Nanobody design against a Paracoccaceae DUF3572 family protein

The starting design was a 122-residue nanobody that sat against a mostly helical face of a DUF3572 family protein from Paracoccaceae, using all three CDRs and part of its framework. Every structure and binding effect described here was computed, not measured.

Target sequence: MKNPGKPPVYGREAAETLGAQALEWLAGDPERLTGFLGASGLSPRELMTRASDPAILGAILDHLMTSDDLVMAFCDAMGLSYLAPQAARAVLPGGETWHWT

Starting nanobody: QVQLQESGGGLVQPGGSLTLSCAASGYTFSIIISGWFRQAPGKENEGVAAIIVRPGLITYADSVKGRFTISRDNAKDTVYLRMNSLKPEDTAIYYCASVKVEPRSGLINNYWGQGTQVTVSS

In silico complex, binder last:
């Protein structure tokens, strides 16, 4: 890995912001957002209700990190360290184990 | 700021049809998802239908699938809910809702209309 420098440090609010940016990025491509909904088991209706819920924002970051191609595309688009999603995820609810209905 | 205004509610017989409209005004360009919720007396809010603005991916609650159709007119910033084969259990206040996410800041805003009553009565 040649992503130099230390992992970014996220507070809760900054992590929620990153999750929301990821949501916006996913929504820009039909297959990306559909992929998240399929993998997470969330319906569009649930996402609509809970888009700002820190647990949902964490689940979005989890989804990005299931694929090297996906997480790298996001980070490249946003100008972020490839370690940023992982660092942000750690401070959102369910950062050790994801629970969702 | 975004304002949502529902219209099209009313009284209809079982088996009838109604079309609800939700006109959005204001700074609407970063709305990512819109939809309809309903609340019947003594029940919790139910998400009825949702549409992802790009690419128009749609989902419905199981209770309305095959009977209701959500659509969006992007030029008018208006979301529609066409309701066919209405049943008494569809009686509720129907609310339009939208989620807006600002592209750079990631600020999430949720907008709701005032609601429009739909009554299905035999």
């Amino acid at each position: 890995m040649k992503n130099p420098g230390k992992p970014p440090v996220y507070g809760r609010e900054a992590a929620e912001t990153l999750g929301a940016q990821a949501l916006e990025w996913l929504a820009g491509d039909p297959e990306r957002l559909t992929g998240f909904l399929g993998a997470s088991g969330l319906s569009p209706r649930e996402l609509m209700t809970r888009a700002s819920d820190p647990a949902i924002l964490g689940a979005i970051l989890d989804h990005l990190m299931t694929s090297d191609d996906l997480v790298m595309a996001f980070c490249d688009a946003m100008g972020l360290s490839y370690l940023a999603p992982q660092a942000a995820r750690a401070v959102l609810p369910g950062g050790e184990t994801w629970h969702w209905t | 700021q975004v304002q949502l205004q529902e219209s099209g509610g009313g009284l209809v017989q079982p088996g009838g049809s109604l079309t609800l409209s939700c006109a959005a005004s204001g700074y609407t360009f970063s709305i990512i998802i819109s939809g309809w919720f309903r609340q019947a007396p003594g029940k919790e809010n139910e998400g009825v239908a949702a549409i992802i603005v790009r690419p128009g991916l749609i989902t419905y609650a199981d209770s309305v699938k095959g009977r209701f159709t959500i659509s969006r007119d992007n030029a008018k910033d208006t979301v529609y809910l066409r309701m066919n084969s209405l049943k008494p259990e569809d009686t509720a206040i129907y609310y339009c809702a939208s989620v807006k996410v600002e592209p750079r800041s990631g600020l999430i805003n949720n907008y709701w209309g005032q609601g429009t009553q739909v009554t299905v009565s035999s």

Numbering is sequential along each chain. The nanobody's Ile33, Phe37 and Val99 gathered around target Met48. CDR2 lay against target Pro30, Leu33, Pro44 and Arg45, while CDR3 reached target Ala20, Gln21, Glu24, Ala51 and Ser52. Each candidate was made by editing the parent sequence, the best nanobody so far, and was compared with it.

The first candidate, Ile33→Leu/Val101→Ile, changed residues resting on target Met48 and on target Ala20 and Glu24, respectively. Predicted binding was essentially unchanged, and the parent stayed. Leu33 added target Leu47 and Ile101 added target Leu23, but these conservative swaps together brought no evident benefit.

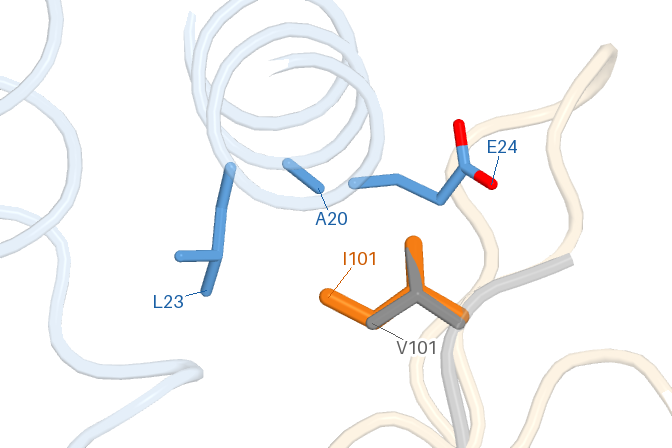
Val101→Ile beside target Ala20, Leu23 and Glu24, with the old side chain gray, the new one orange and target residues blue. Only one of the repeated predictions is pictured each time, with dashes for its possible hydrogen bonds; some don't hold up in repeat predictions, and the text doesn't count them.

Pro103→Ile/Ile108→Gln replaced a proline lying against target Glu24 and an isoleucine nestled among target Ala20, Ala51 and Ser52. Computed binding went down sharply, and the candidate could not be placed reliably. Losing proline's rigidity, putting a polar amide on a largely nonpolar patch, or both may have been responsible.

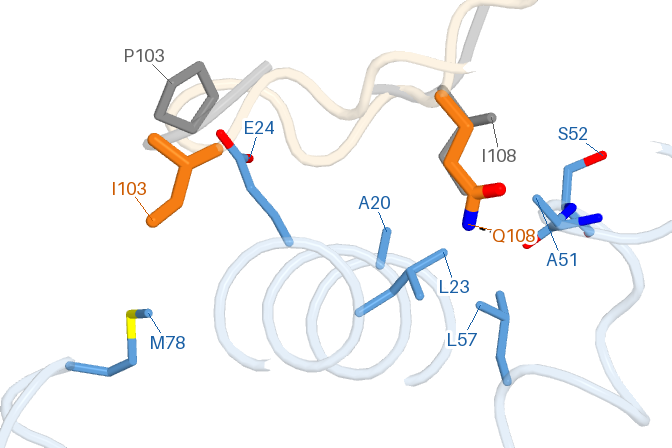
Pro103→Ile/Ile108→Gln near target Ala20, Glu24, Ala51 and Ser52.

Arg54→Gln/Ile108→Asp altered the same isoleucine along with an arginine that only grazed target Ala27 and Gly28. This was a poorer predicted binder, again with an uncertain docking position. A carboxylate is costly to bury against alanines, although the arginine edit may also have mattered.

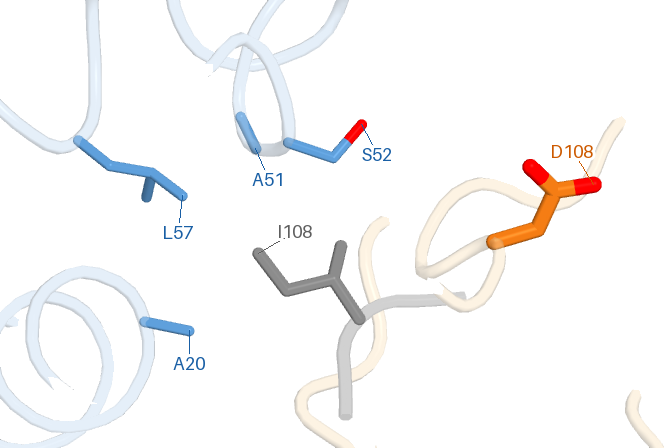
Ile108→Asp, laid onto the parent's pose, with target Ala20, Ala51 and Ser52.

Ile108→Ser tested that site beside target Ala20, Ala51 and Ser52 alone. Predicted binding was weaker, and no dependable pose emerged. All three polar replacements had now accompanied losses, suggesting that this patch needs hydrophobic bulk.

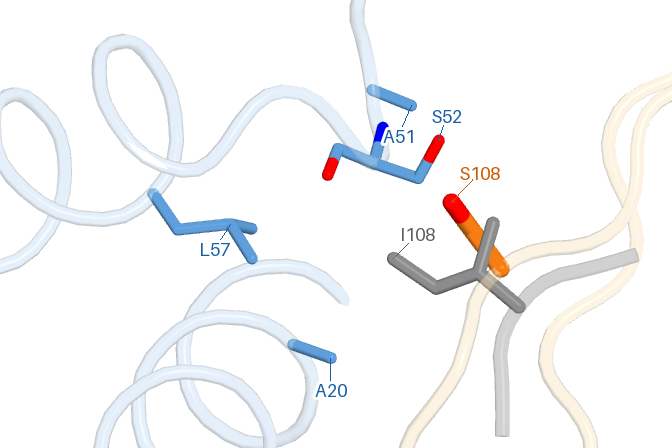
Ile108→Ser, laid onto the parent's pose, with target Ala20, Ala51 and Ser52.

In Ser34→Met/Asn110→His, both original residues had only brushed target Met48. The predicted effect was positive, and this became the parent sequence. Met34 remained marginal, while His110 lightly touched target Met48, Thr49 and Ser52. In later models the histidine hydrogen-bonded to the Met48 backbone and Ser52, a plausible benefit, though neither edit was tested alone.

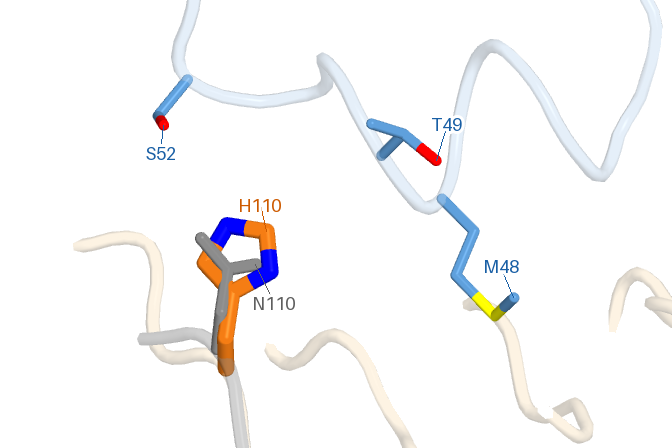
Asn110→His beside target Met48, Thr49 and Ser52.

Pro55→Val changed a CDR2 residue that leaned on target Pro30. Computed binding went up, and the edit was carried forward. Val55 spread across target Gly28, Asp29 and Pro30. The nanobody's Arg54 gained a salt bridge to target Glu24, and its Leu57 shifted from target Pro44 to Leu33. Removing the proline ring probably let the loop settle more favorably.

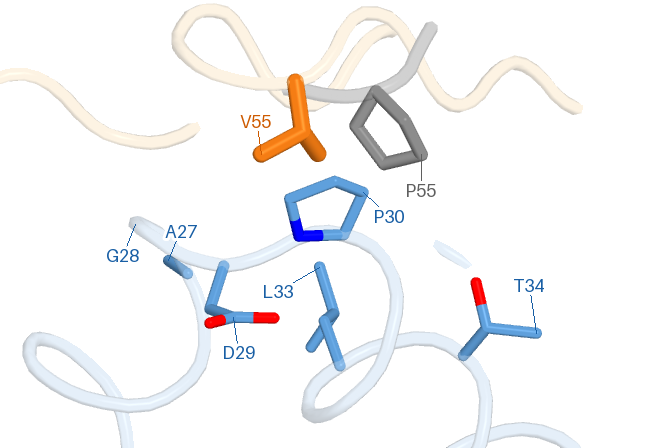
Pro55→Val against target Gly28, Asp29 and Pro30.

Ile52→Leu/Leu57→His edited two residues that shared target Leu33, with Ile52 also reaching target Pro44. Predicted binding was greatly reduced. Leu52 lost Pro44, and His57 left Leu33 to touch target Pro30 and hydrogen-bond with Thr34. The backbone hydrogen bond from nanobody Gly47 to target Arg45 also vanished. The new polar contact apparently could not make up for the disturbed packing.

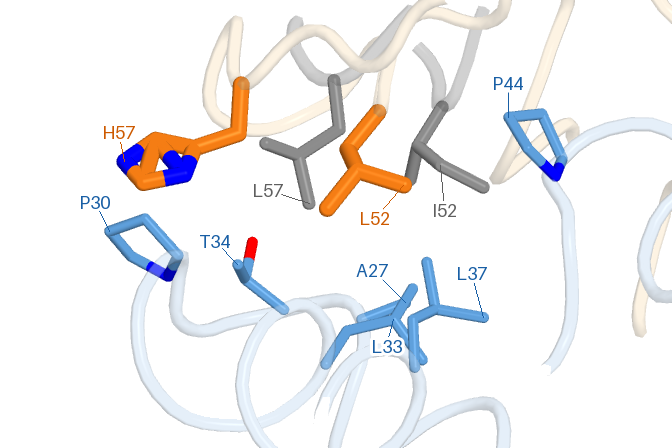
Ile52→Leu/Leu57→His near target Pro30, Leu33, Thr34 and Pro44.

Ala50→Ile enlarged a side chain tucked against target Pro44, Arg45 and Met48. The result was a poorer predicted binder. Ile50 kept those partners, but nanobody Thr59 lost target Ser43 and His110 lost its hydrogen bond to the target Met48 backbone. The extra bulk likely pushed neighboring contacts apart.

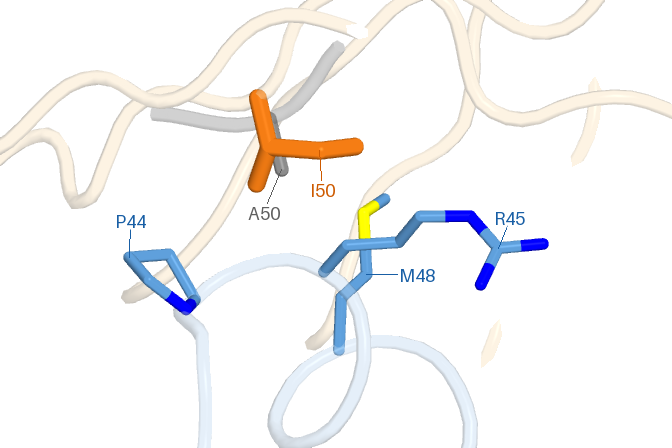
Ala50→Ile against target Pro44, Arg45 and Met48.

Leu57→Ile/Val101→Ile combined edits to the leucine on target Leu33 and the valine on target Ala20 and Glu24. Predicted binding was stronger, making this the new parent. Ile57 held the same partner, and Ile101 again picked up target Leu23. A closer hydrophobic fit is plausible, but Ile101 had also appeared in a neutral pair, and the contacts do not show which edit helped.

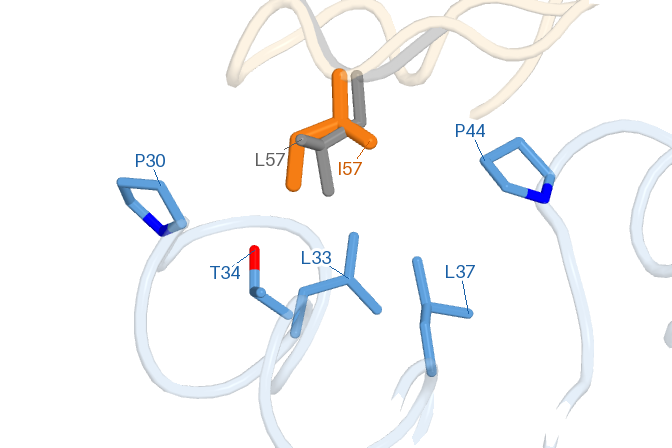
Leu57→Ile near target Pro30, Leu33 and Pro44.

Gly35→Ser/Ala50→Val grew a glycine at the edge of target Met48 and the alanine against target Pro44, Arg45 and Met48. The predicted effect was strongly negative. Ser35 now pressed on Met48, but Val50 and nanobody Ala97 both lost it, and Gly47's hydrogen bond to target Arg45 broke. Crowding around the methionine seems likely.

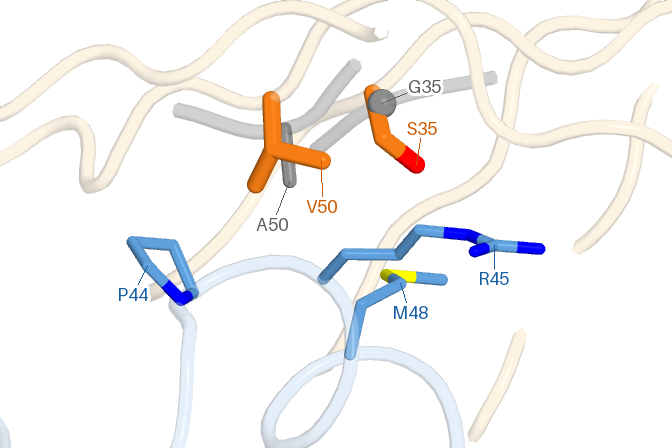
Gly35→Ser/Ala50→Val around target Pro44, Arg45 and Met48.

Ala50→Ile/Val55→Leu paired an edit of that same alanine with one to the valine on target Gly28, Asp29 and Pro30. Computed binding went down steeply. Ile50 retained its contacts, and Leu55 traded Gly28 for target Ala27 and Leu33. Meanwhile nanobody Ile57 lost Leu33, and Thr59 lost packing on target Ser43 and Arg45. The longer leucine may have displaced its neighbor, compounding the crowding at position 50.

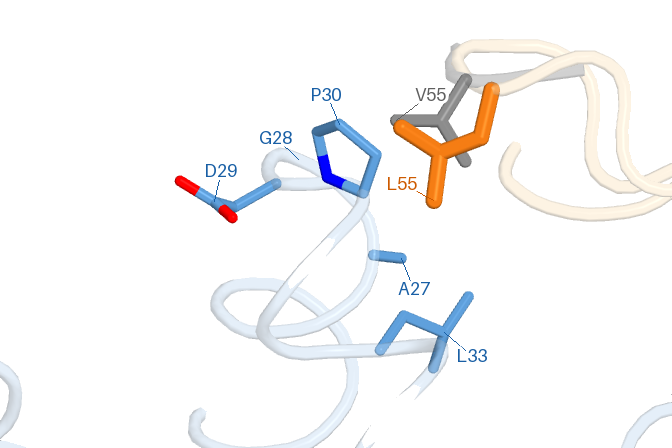
Val55→Leu among target Ala27, Gly28, Asp29, Pro30 and Leu33.

Arg54→Trp/Ile101→Leu replaced the arginine that bound target Glu24, through a salt bridge and a hydrogen bond to its backbone, and the isoleucine on target Ala20, Leu23 and Glu24. Predicted binding was reduced. Trp54 merely lay against Glu24, while Leu101 and nanobody Ile32 both lost Leu23. Either the missing charge pair or the looser packing could explain the decline.

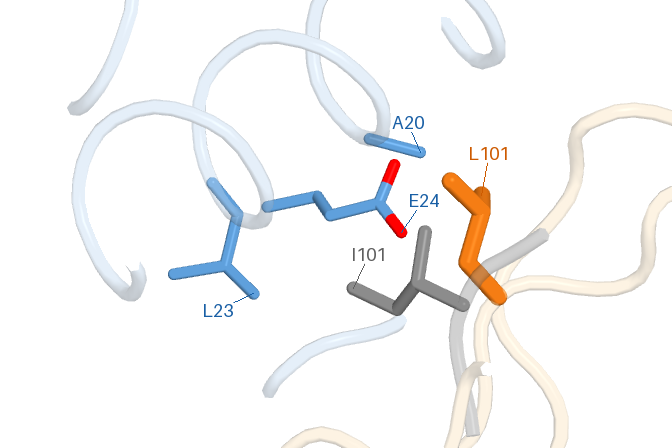
Ile101→Leu beside target Ala20, Leu23 and Glu24.

Arg54→Lys/Ser105→Thr changed the Glu24-binding arginine and a serine that skimmed target Thr17. Computed binding stayed about level, and the parent was retained. Lys54 preserved the salt bridge without the hydrogen bond, and Thr105 remained peripheral near target Thr17 and Gln21. Positive charge thus seemed to matter more than the particular basic residue.

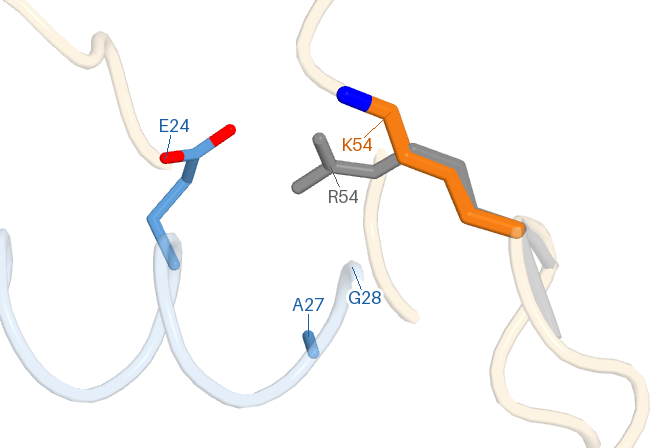
Arg54→Lys near target Glu24, Ala27 and Gly28.

Gly35→Ala/Gly106→Arg added side chains to two glycines, one just touching target Met48 and the other bordering target Thr17, Ala20 and Gln21. The predicted effect was negative. Ala35 met Met48 and Arg106 met Thr17, but nanobody Ala50 lost Met48 and Arg54 lost its salt bridge. One or both glycines may have supplied needed room or flexibility.

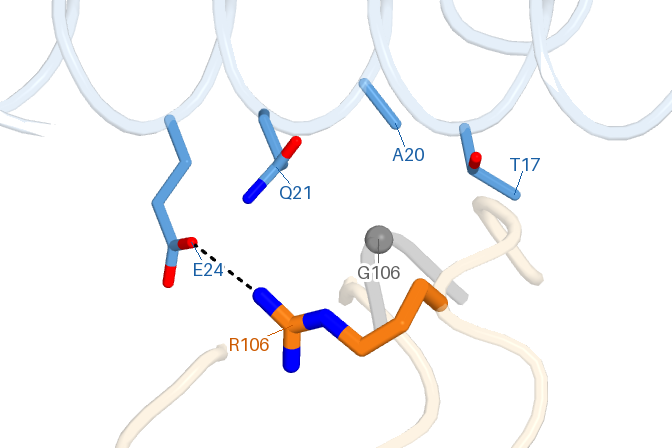
Gly106→Arg near target Thr17, Ala20, Gln21 and Glu24.

His110→Phe swapped out the ring that rested on target Thr49 and hydrogen-bonded to target Ser52 and the Met48 backbone. Predicted binding was about the same, so histidine stayed. Phe110 covered target Met48, Thr49, Ala51 and Ser52, and this broader packing apparently offset the lost hydrogen bonds.

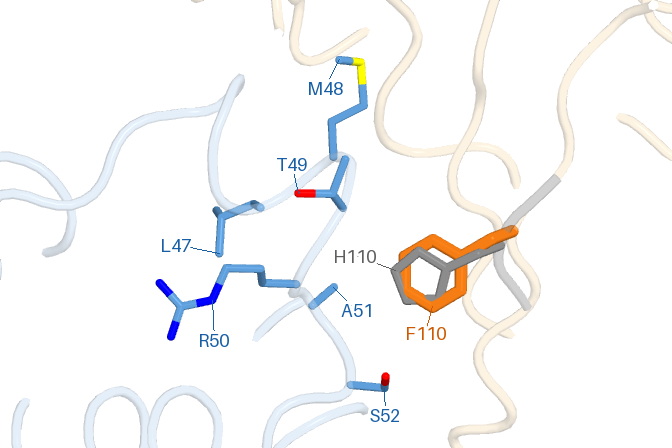
His110→Phe against target Met48, Thr49, Ala51 and Ser52.

Thr59→Asn/Ala97→Phe edited an alanine on target Met48 and a threonine that lay along target Ser43, Pro44 and Arg45, hydrogen-bonding to the Arg45 backbone. Predicted binding was far weaker, with no trustworthy pose. A phenyl ring may not fit beside Met48, and asparagine lacks threonine's methyl group, but the two effects could not be separated.

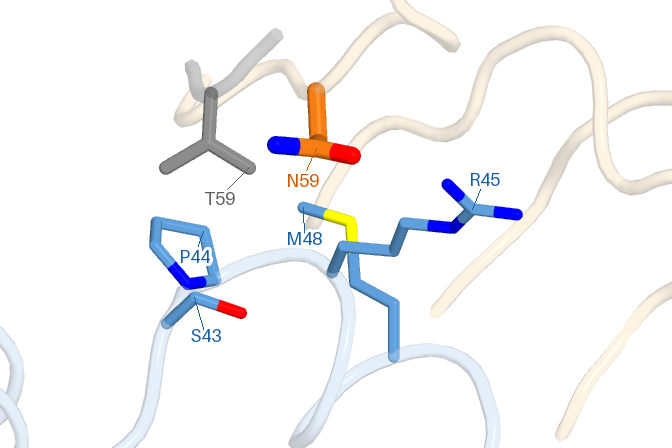
Thr59→Asn near target Ser43, Pro44, Arg45 and Met48.

The best design carried Ser34→Met/Pro55→Val/Leu57→Ile/Val101→Ile/Asn110→His. It was a much better predicted binder than the starting nanobody, with a confidently modelled interface.

Final nanobody: QVQLQESGGGLVQPGGSLTLSCAASGYTFSIIIMGWFRQAPGKENEGVAAIIVRVGIITYADSVKGRFTISRDNAKDTVYLRMNSLKPEDTAIYYCASVKIEPRSGLINHYWGQGTQVTVSS

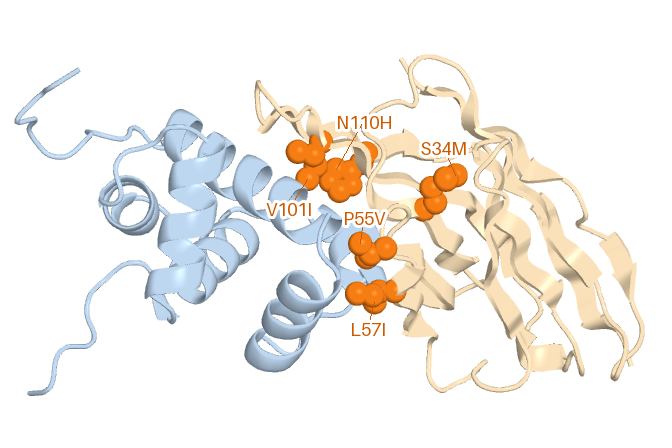
The whole final complex, with the target pale blue, the nanobody pale orange and side chains that differ from the start as orange spheres.

The predictions favored a close, mostly hydrophobic fit. Target Met48 was surrounded by the nanobody's Ile33, Phe37, Ala50, Ala97 and Val99. Branched nonpolar side chains suited the other patches: Ile108 on target Ala20 and Ala51, Ile32 and Ile101 on target Leu23, Ile52 and Ile57 on target Leu33, and Val55 on target Gly28 to Pro30. Around these, the models favored a basic residue at nanobody position 54 facing target Glu24, histidine or phenylalanine at 110, and intact hydrogen bonds from Gly47 and Thr59 to target Arg45.

The clearest things to avoid, by these predictions, were polar residues at nanobody position 108 and added bulk at 50. Enlarging Gly35, Ala97 or Gly106, or making position 57 polar, also accompanied weaker predicted binding, though only alongside other edits.